User: A stretch of the target's helical surface mixes nonpolar side chains, such as leucine, methionine and phenylalanine, with many lysines and arginines. A binder has to cover the greasy parts without stranding charge there, and still answer the positive charge around them. The target is cytochrome b562 from Vibrio, and the binder is a 64-residue miniprotein.
Target sequence: MIRAMTVFLIGITMASSVWAHGDLGDTMKQMKSAFRDAAQAKSVASMKAAVADLSTLVEQSKHHEYDGDDLTAYHKGLQELTQALDTVQSDLDNNQLEQAKNDLRKVDDLRREYHKKTR
Starting binder: MEEEDENLTPEEILEKYEKRFDEAEKKFEEAKKKGKNPEEIEEIFIYFAFEVAMGLLSLVKNMN
How does the starting binder meet that surface?

Model: With two helices. On helix 2, acidic residues pair with target lysines and arginines (D22 with K32, E18 with R36), while F21 and F28 cover nonpolar surface. Helix 3 supplies most of the greasy contact, with F45, I46, F48 and F50 at its centre. Everything here, structures and binding changes alike, is a model's prediction; nobody has observed it in an experiment. The start is the first running best.

User: Round one changes M1->Y in the N-terminal loop, and E51->L and L56->V on helix 3. Does it bind the target better or worse than the running best?

Model: Neither; predicted binding is about the same, so the start stays. E51 had a salt bridge with target R111, and L51 only rests against it. V56 keeps F35 and A50 but loses V51 and L54. Y1 adds little. Losing a charge pair and some nonpolar contact might be expected to cost something, but the prediction shows no clear cost.

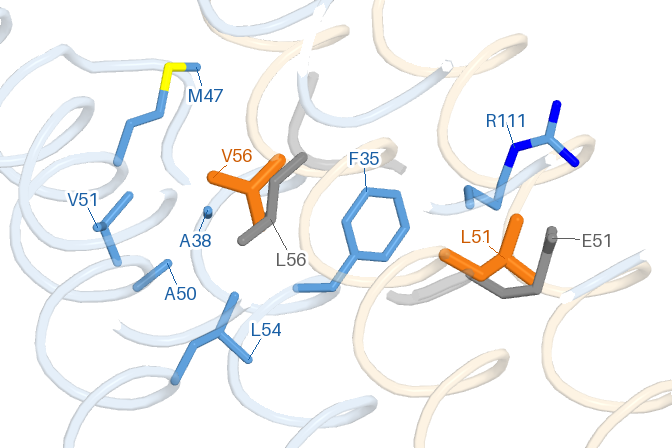
Changes E51->L and L56->V, with target residues including F35, V51, L54 and R111; old side chains are gray, new ones orange and the target's blue. In every panel, a dashed line is a polar contact in that particular model; the text counts only contacts that most of the models share.

User: Next, from the start, A49->M and V52->R, both on helix 3. Could they give the binder a tighter hold on the target?

Model: No, a much looser hold is predicted, and neither is kept. V52 touched target M31 and L54. R52 reaches M31 and F35, and gains a salt bridge with D53 and a hydrogen bond to M31's backbone. M49 adds L57 to A49's contact with M31. The new contacts look favourable, so they don't explain the drop; one possible reason is the cost of placing a charge among nonpolar side chains.

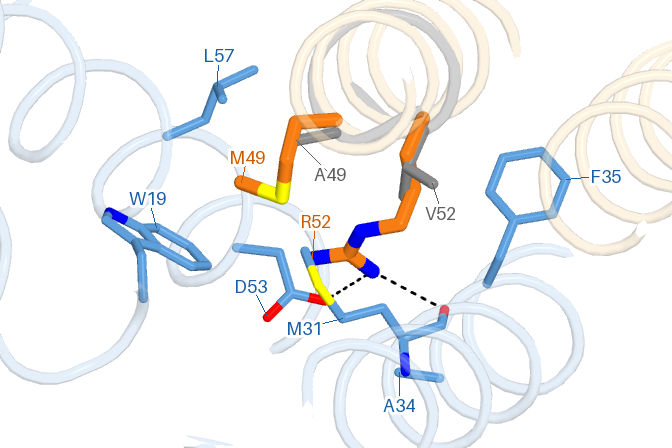
Changes A49->M and V52->R, with target residues including M31, F35, D53 and L57; the old binder is laid onto the new pose.

User: Still from the start: K32->M on helix 2, with E42->A and A49->I on helix 3. Is complex formation with the target favoured or disfavoured?

Model: Neither; predicted formation is about as favourable as before, and the start stays. A42 loses E42's hydrogen bond and contact with target H64, keeping only Y74. I49 adds L81 to the M31 contact, and M32 now meets H21. A likely reading is that nonpolar gains offset the lost polar contact.

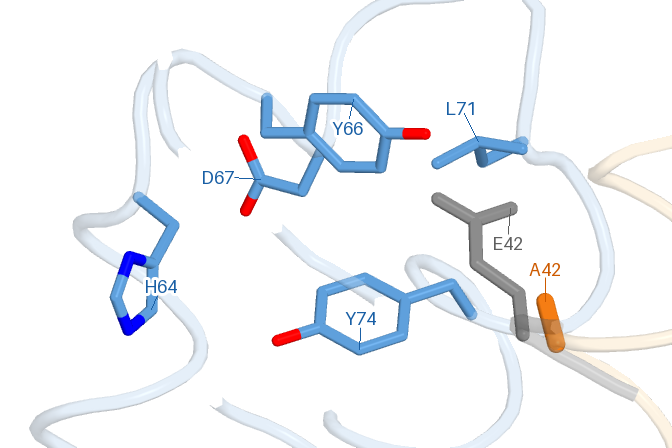
Change E42->A, with target residues H64, Y66, D67, L71 and Y74.

User: Now F50->Y and M54->K on helix 3. Better or worse than the running best?

Model: Neither, by prediction; the two are about level and the start stays. Y50 keeps F50's contacts with target L81, L110 and R111, and adds a hydrogen bond to G77's backbone. K54 gains a salt bridge with D108 but also sits near R111, a like charge. That attraction and repulsion may partly cancel.

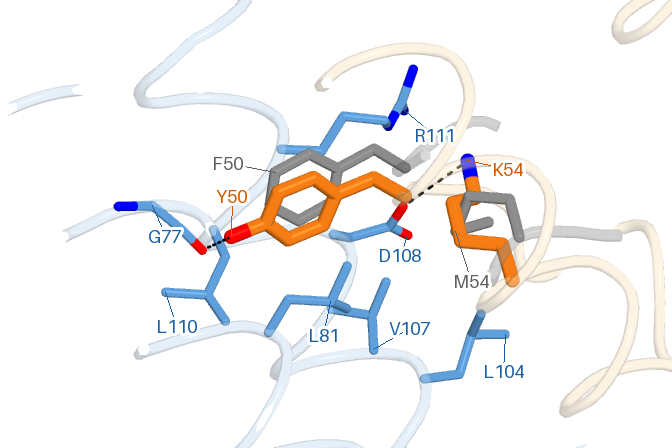
Changes F50->Y and M54->K, with target residues including G77, L81, D108 and R111.

User: What about F48->Y and F50->W, again on helix 3? Could they tighten the hold?

Model: No, the predicted hold stays similar, so neither is carried forward. Y48 keeps target M28 and M31, and swaps its contact with K32 for a hydrogen bond to M28's backbone. The larger W50 spreads onto E80, A84, V107 and Y114 as well. Both positions stay aromatic, which may be why so little changes.

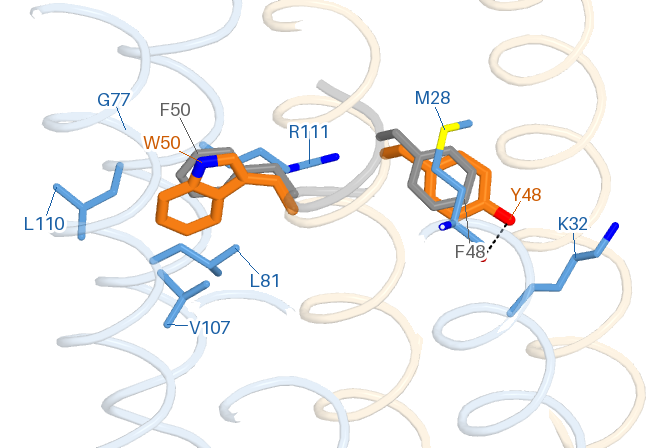
Changes F48->Y and F50->W, with target residues including M28, K32, L81, V107 and R111.

User: The next round takes R20->K and F28->N on helix 2, plus F48->L on helix 3. Is complex formation favoured or disfavoured?

Model: Disfavoured, by prediction; the start stays. F28 covered target L24, G25 and M28, while N28 touches only M28. L48 gives up K32, and K20 has no steady contact, though R20 had only sat near R111, a like charge. The small polar N28 probably covers this nonpolar patch less well, but the three changes aren't separated.

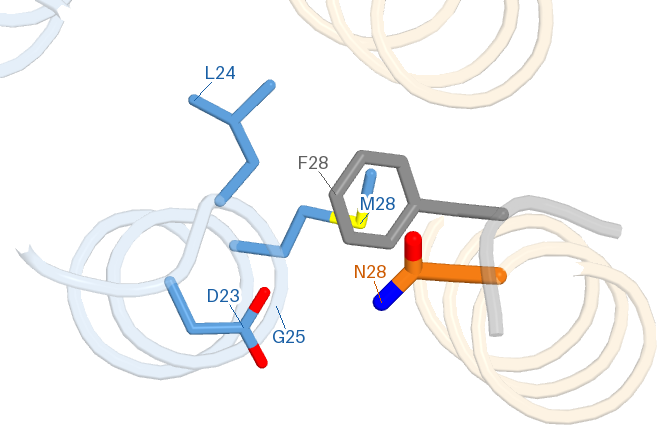
Change F28->N, with target residues D23, L24, G25 and M28.

User: Then I46->M and Y47->D, neighbours on helix 3. Better or worse than the running best?

Model: Better; binding is predicted to improve, and both changes are carried forward. M46 keeps all of I46's contacts: target Y74, G77, L78 and Y114. Y47 lay against H115, and D47 forms a hydrogen bond with it instead. That polar partner may help, but the pair was only tried together.

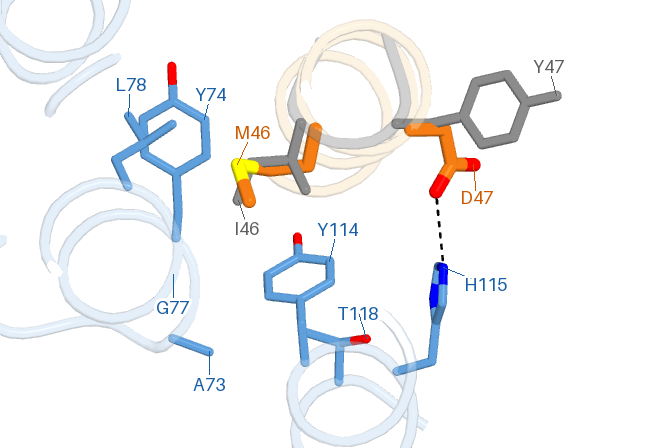
Changes I46->M and Y47->D, with target residues including Y74, L78, Y114 and H115.

User: On that new running best, A49->P and L59->F, both on helix 3. A tighter hold?

Model: No, a far looser hold is predicted, and neither is kept. L59 had covered target F35, A38 and A39, while A49 had little contact. The model doesn't settle on a reliable placement for this variant, so its contacts can't explain the result. Proline often disrupts a helix, which may be the cause, though F59 could share it.

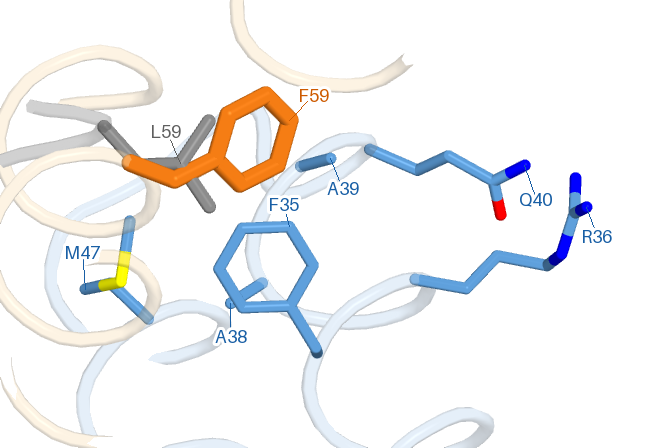
Change L59->F, with target residues including F35, A38, A39 and M47; the variant is laid onto the earlier design's pose.

User: Now D22->E on helix 2, with E42->A and L57->M on helix 3. Favoured or disfavoured?

Model: Disfavoured, by prediction; the running best stands. E22 keeps the salt bridge with target K32. A42 again loses H64, along with E42's closeness to D67, a like charge. M57 keeps L104 but drops K101 and R105. The thinner contact at 42 and 57 may matter, but the round can't say which change does the harm.

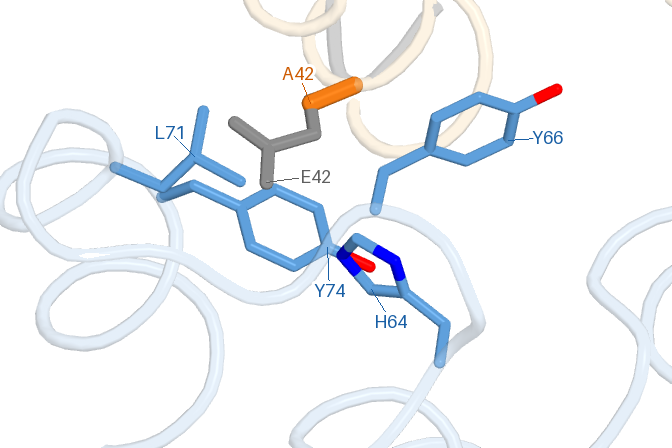
Change E42->A, with target residues H64, Y66, L71 and Y74.

User: F21->W on helix 2 and F50->Y on helix 3. Better or worse than the running best?

Model: Far worse, by prediction, so neither is kept. W21 holds the same target residues as F21, K32 and F35, and Y50 adds L81 and V107 to L110, R111 and Y114. The contacts don't explain the drop. Y50 was also part of an earlier level pair, so the bulkier W21 is the likelier suspect, but only tentatively.

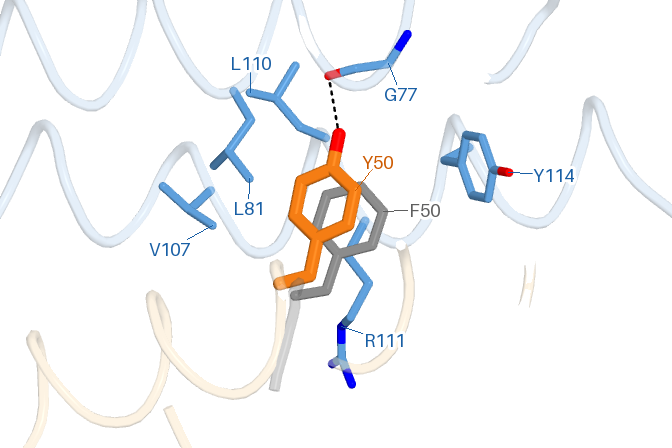
Change F50->Y, with target residues including L81, V107, R111 and Y114.

User: A24->R and E25->V on helix 2, with L56->Q on helix 3: could they tighten the hold?

Model: No, a looser hold is predicted, and the running best stays. E25 had salt bridges with target K29 and K32; V25 keeps only its contact with M28. Q56 gains F35, A38 and L54, plus hydrogen bonds to the backbone of A34 and A50. R24 still has little contact. Losing negative charge beside two lysines is a plausible cost, though not an isolated one.

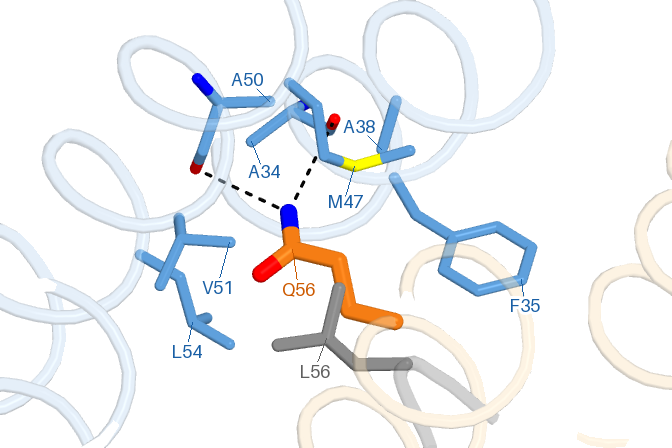
Change L56->Q, with target residues including A34, F35, A50, V51 and L54.

User: Y17->K on helix 2, with M46->Y and K61->D on helix 3. Is formation favoured or disfavoured?

Model: Strongly disfavoured, by prediction; none is carried forward. Y46 keeps target G77 but gives up Y74, L78 and Y114, gaining R111. K17 still touches F35, and D61 gains a salt bridge with K101. The contacts lost at 46 may outweigh that new charge pair, but the three changes came together.

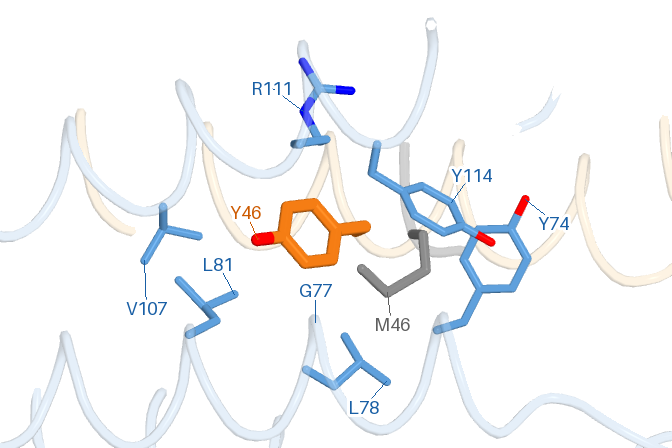
Change M46->Y, with target residues including Y74, G77, L78, R111 and Y114.

User: L56->Y and L57->R, side by side on helix 3. Better or worse?

Model: Neither; predicted binding is about the same, and the running best stays. Y56 gains target F35, A38, A50 and L54, with hydrogen bonds to the backbone of A34 and A50. R57 loses K101 and lies near R105, a like charge. That repulsion may offset what Y56 gains.

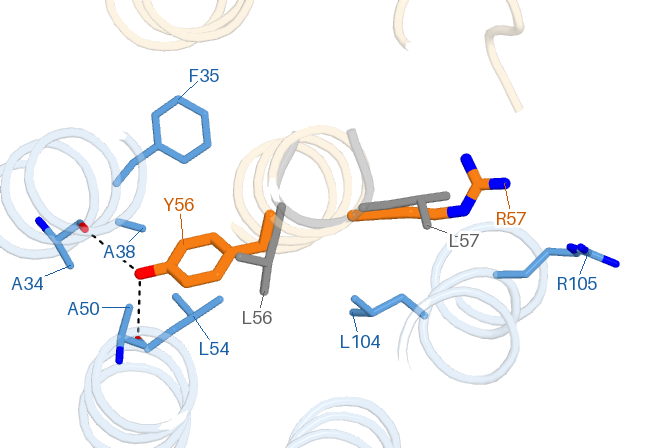
Changes L56->Y and L57->R, with target residues including A34, F35, A50, L104 and R105.

User: E42->F and L57->M, both on helix 3. A tighter hold?

Model: No, the predicted hold is looser, so neither is kept. F42 gains target L24, L71 and L78 but loses E42's hydrogen bond to H64. M57 again keeps only L104. More nonpolar contact at 42 doesn't bring a predicted gain here, perhaps because a polar partner is lost, though M57 may also be at fault.

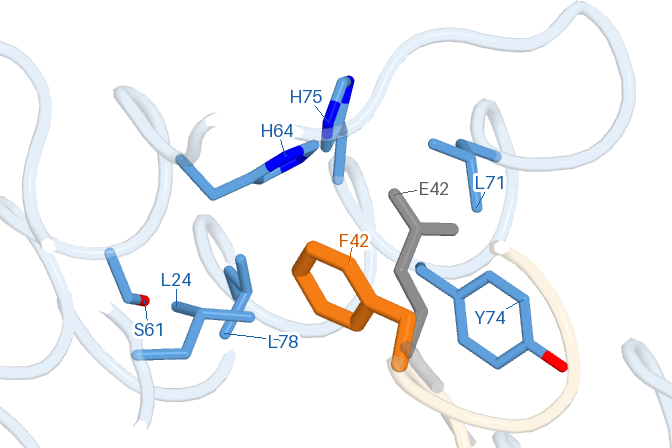
Change E42->F, with target residues including L24, H64, L71, Y74 and L78.

User: Helix 3 again: E42->Q, A49->L and L57->Q. Favoured or disfavoured?

Model: Favoured, by prediction, and all three are carried forward. Q42 keeps contact with target H64 and Y74, hydrogen-bonds to Y66's backbone, and no longer puts a negative charge near D67. L49 fills out onto M31, V58 and L81, where A49 barely reached. Q57 keeps L104 and gains a hydrogen bond to D108. The larger nonpolar L49 may well help, but credit can't be divided.

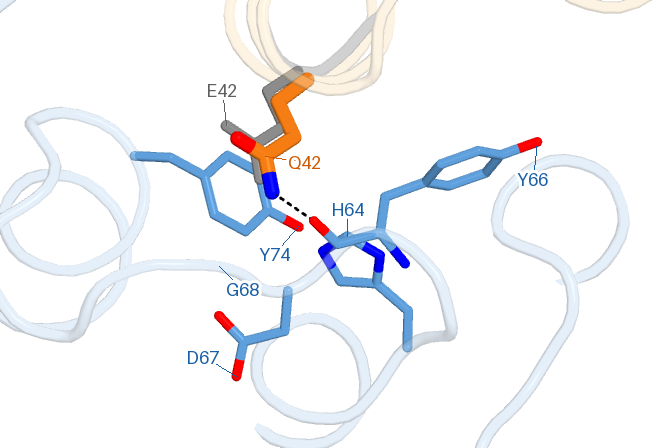
Change E42->Q, with target residues H64, Y66, D67, G68 and Y74.

User: On this running best, F45->R and L56->Y on helix 3. Better or worse?

Model: Worse; binding is predicted to drop, and the running best stays. F45 covered target L24, T27, M28, M31, S61 and Y74. R45 keeps only L24 and S61, with a hydrogen bond to S61's backbone. Y56 had been in a level pair earlier, so the likelier cause is a charged side chain replacing an aromatic one on nonpolar surface.

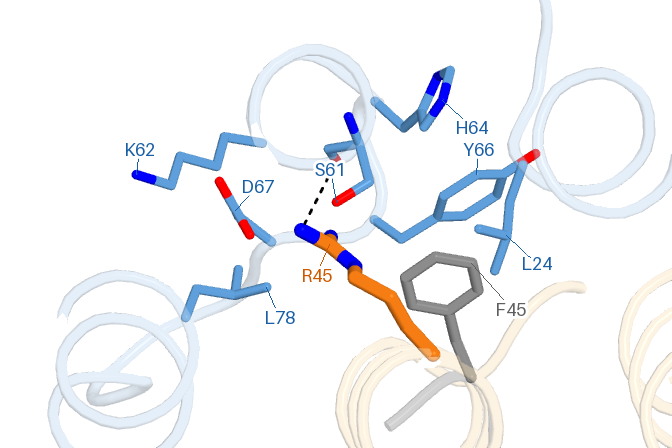
Change F45->R, with target residues including L24, S61, Y66 and L78.

User: P38->S at the start of helix 3 and A53->L further along it. Could they tighten the hold?

Model: Yes, a tighter hold is predicted, and both are carried forward. S38 nearly loses P38's contact with target Y66. L53 extends A53's contact with V107 to L81 and L85. The larger nonpolar side chain probably suits that greasy pocket, though the two changes weren't tried apart.

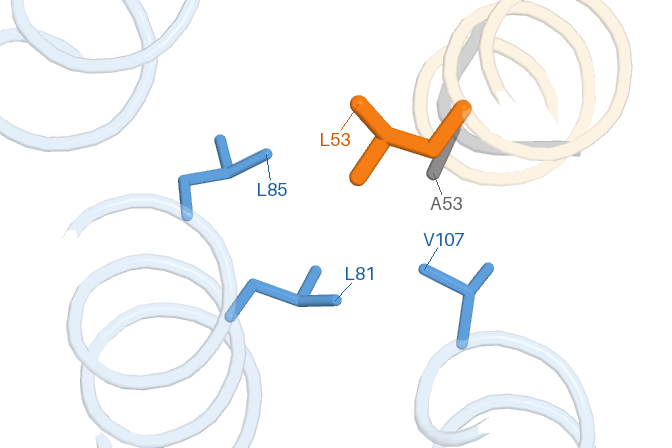
Change A53->L, with target residues L81, L85 and V107.

User: F21->L and K32->R, both on helix 2. Favoured or disfavoured?

Model: Neither; predicted formation is about as favourable, and the running best stays. L21 keeps target K32 but loses F35. R32 loses K32's salt bridge with target D23, though Q42 regains a hydrogen bond to Y66's backbone. That gain may offset part of the losses.

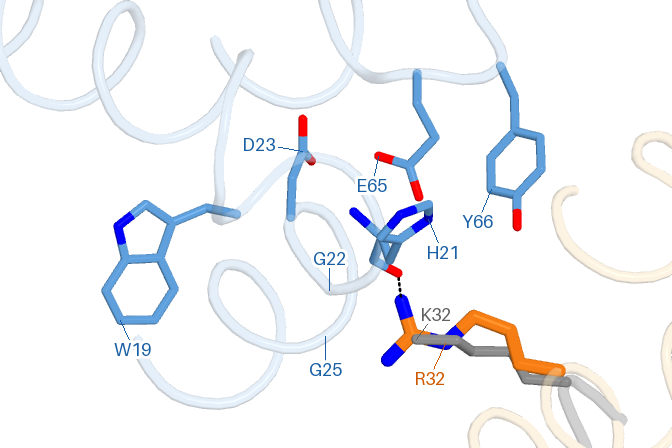
Change K32->R, with target residues including W19, D23, G25, E65 and Y66.

User: Which design comes out on top overall, and what does it say about this target?

Model: The running best from the P38->S and A53->L round, which is predicted to bind far better than the start. It carries P38->S, E42->Q, I46->M, Y47->D, A49->L, A53->L and L57->Q.
Final binder: MEEEDENLTPEEILEKYEKRFDEAEKKFEEAKKKGKNSEEIQEIFMDFLFEVLMGLQSLVKNMN

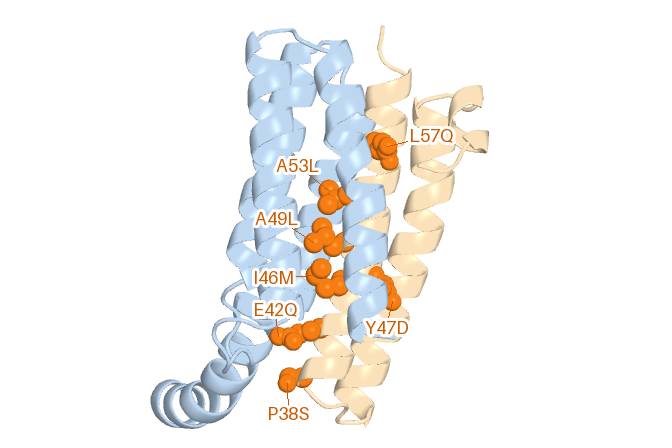
The whole final complex, with the target pale blue, the binder pale orange, and the side chains that differ from the start shown as orange spheres.

The predictions favor a greasy stripe along helix 3. Position 45 wants an aromatic side chain over target L24, M28 and M31, and arginine there looks poor. M46 suits the patch around Y74, L78 and Y114. Leucines at 49 and 53 reach L81 and its neighbours, but each arrived with other changes. Position 50 has stayed aromatic throughout, and its swaps look neutral except beside W21. Position 56 tolerates valine or tyrosine in some combinations.

Around that stripe, polar side chains seem to fit best at the edges: Q42 near H64 and Y66, D47 near H115, Q57 near D108. On helix 2, keeping D22 and E25 opposite target K29 and K32 is sensible, as is keeping F28 over L24 and M28.

What to avoid is charge within the nonpolar stripe, as at 45 or 52, and proline in mid-helix at 49. Tryptophan at 21 is a weaker suspicion. Most of these changes were tried in company, so each lesson is a lead to test singly.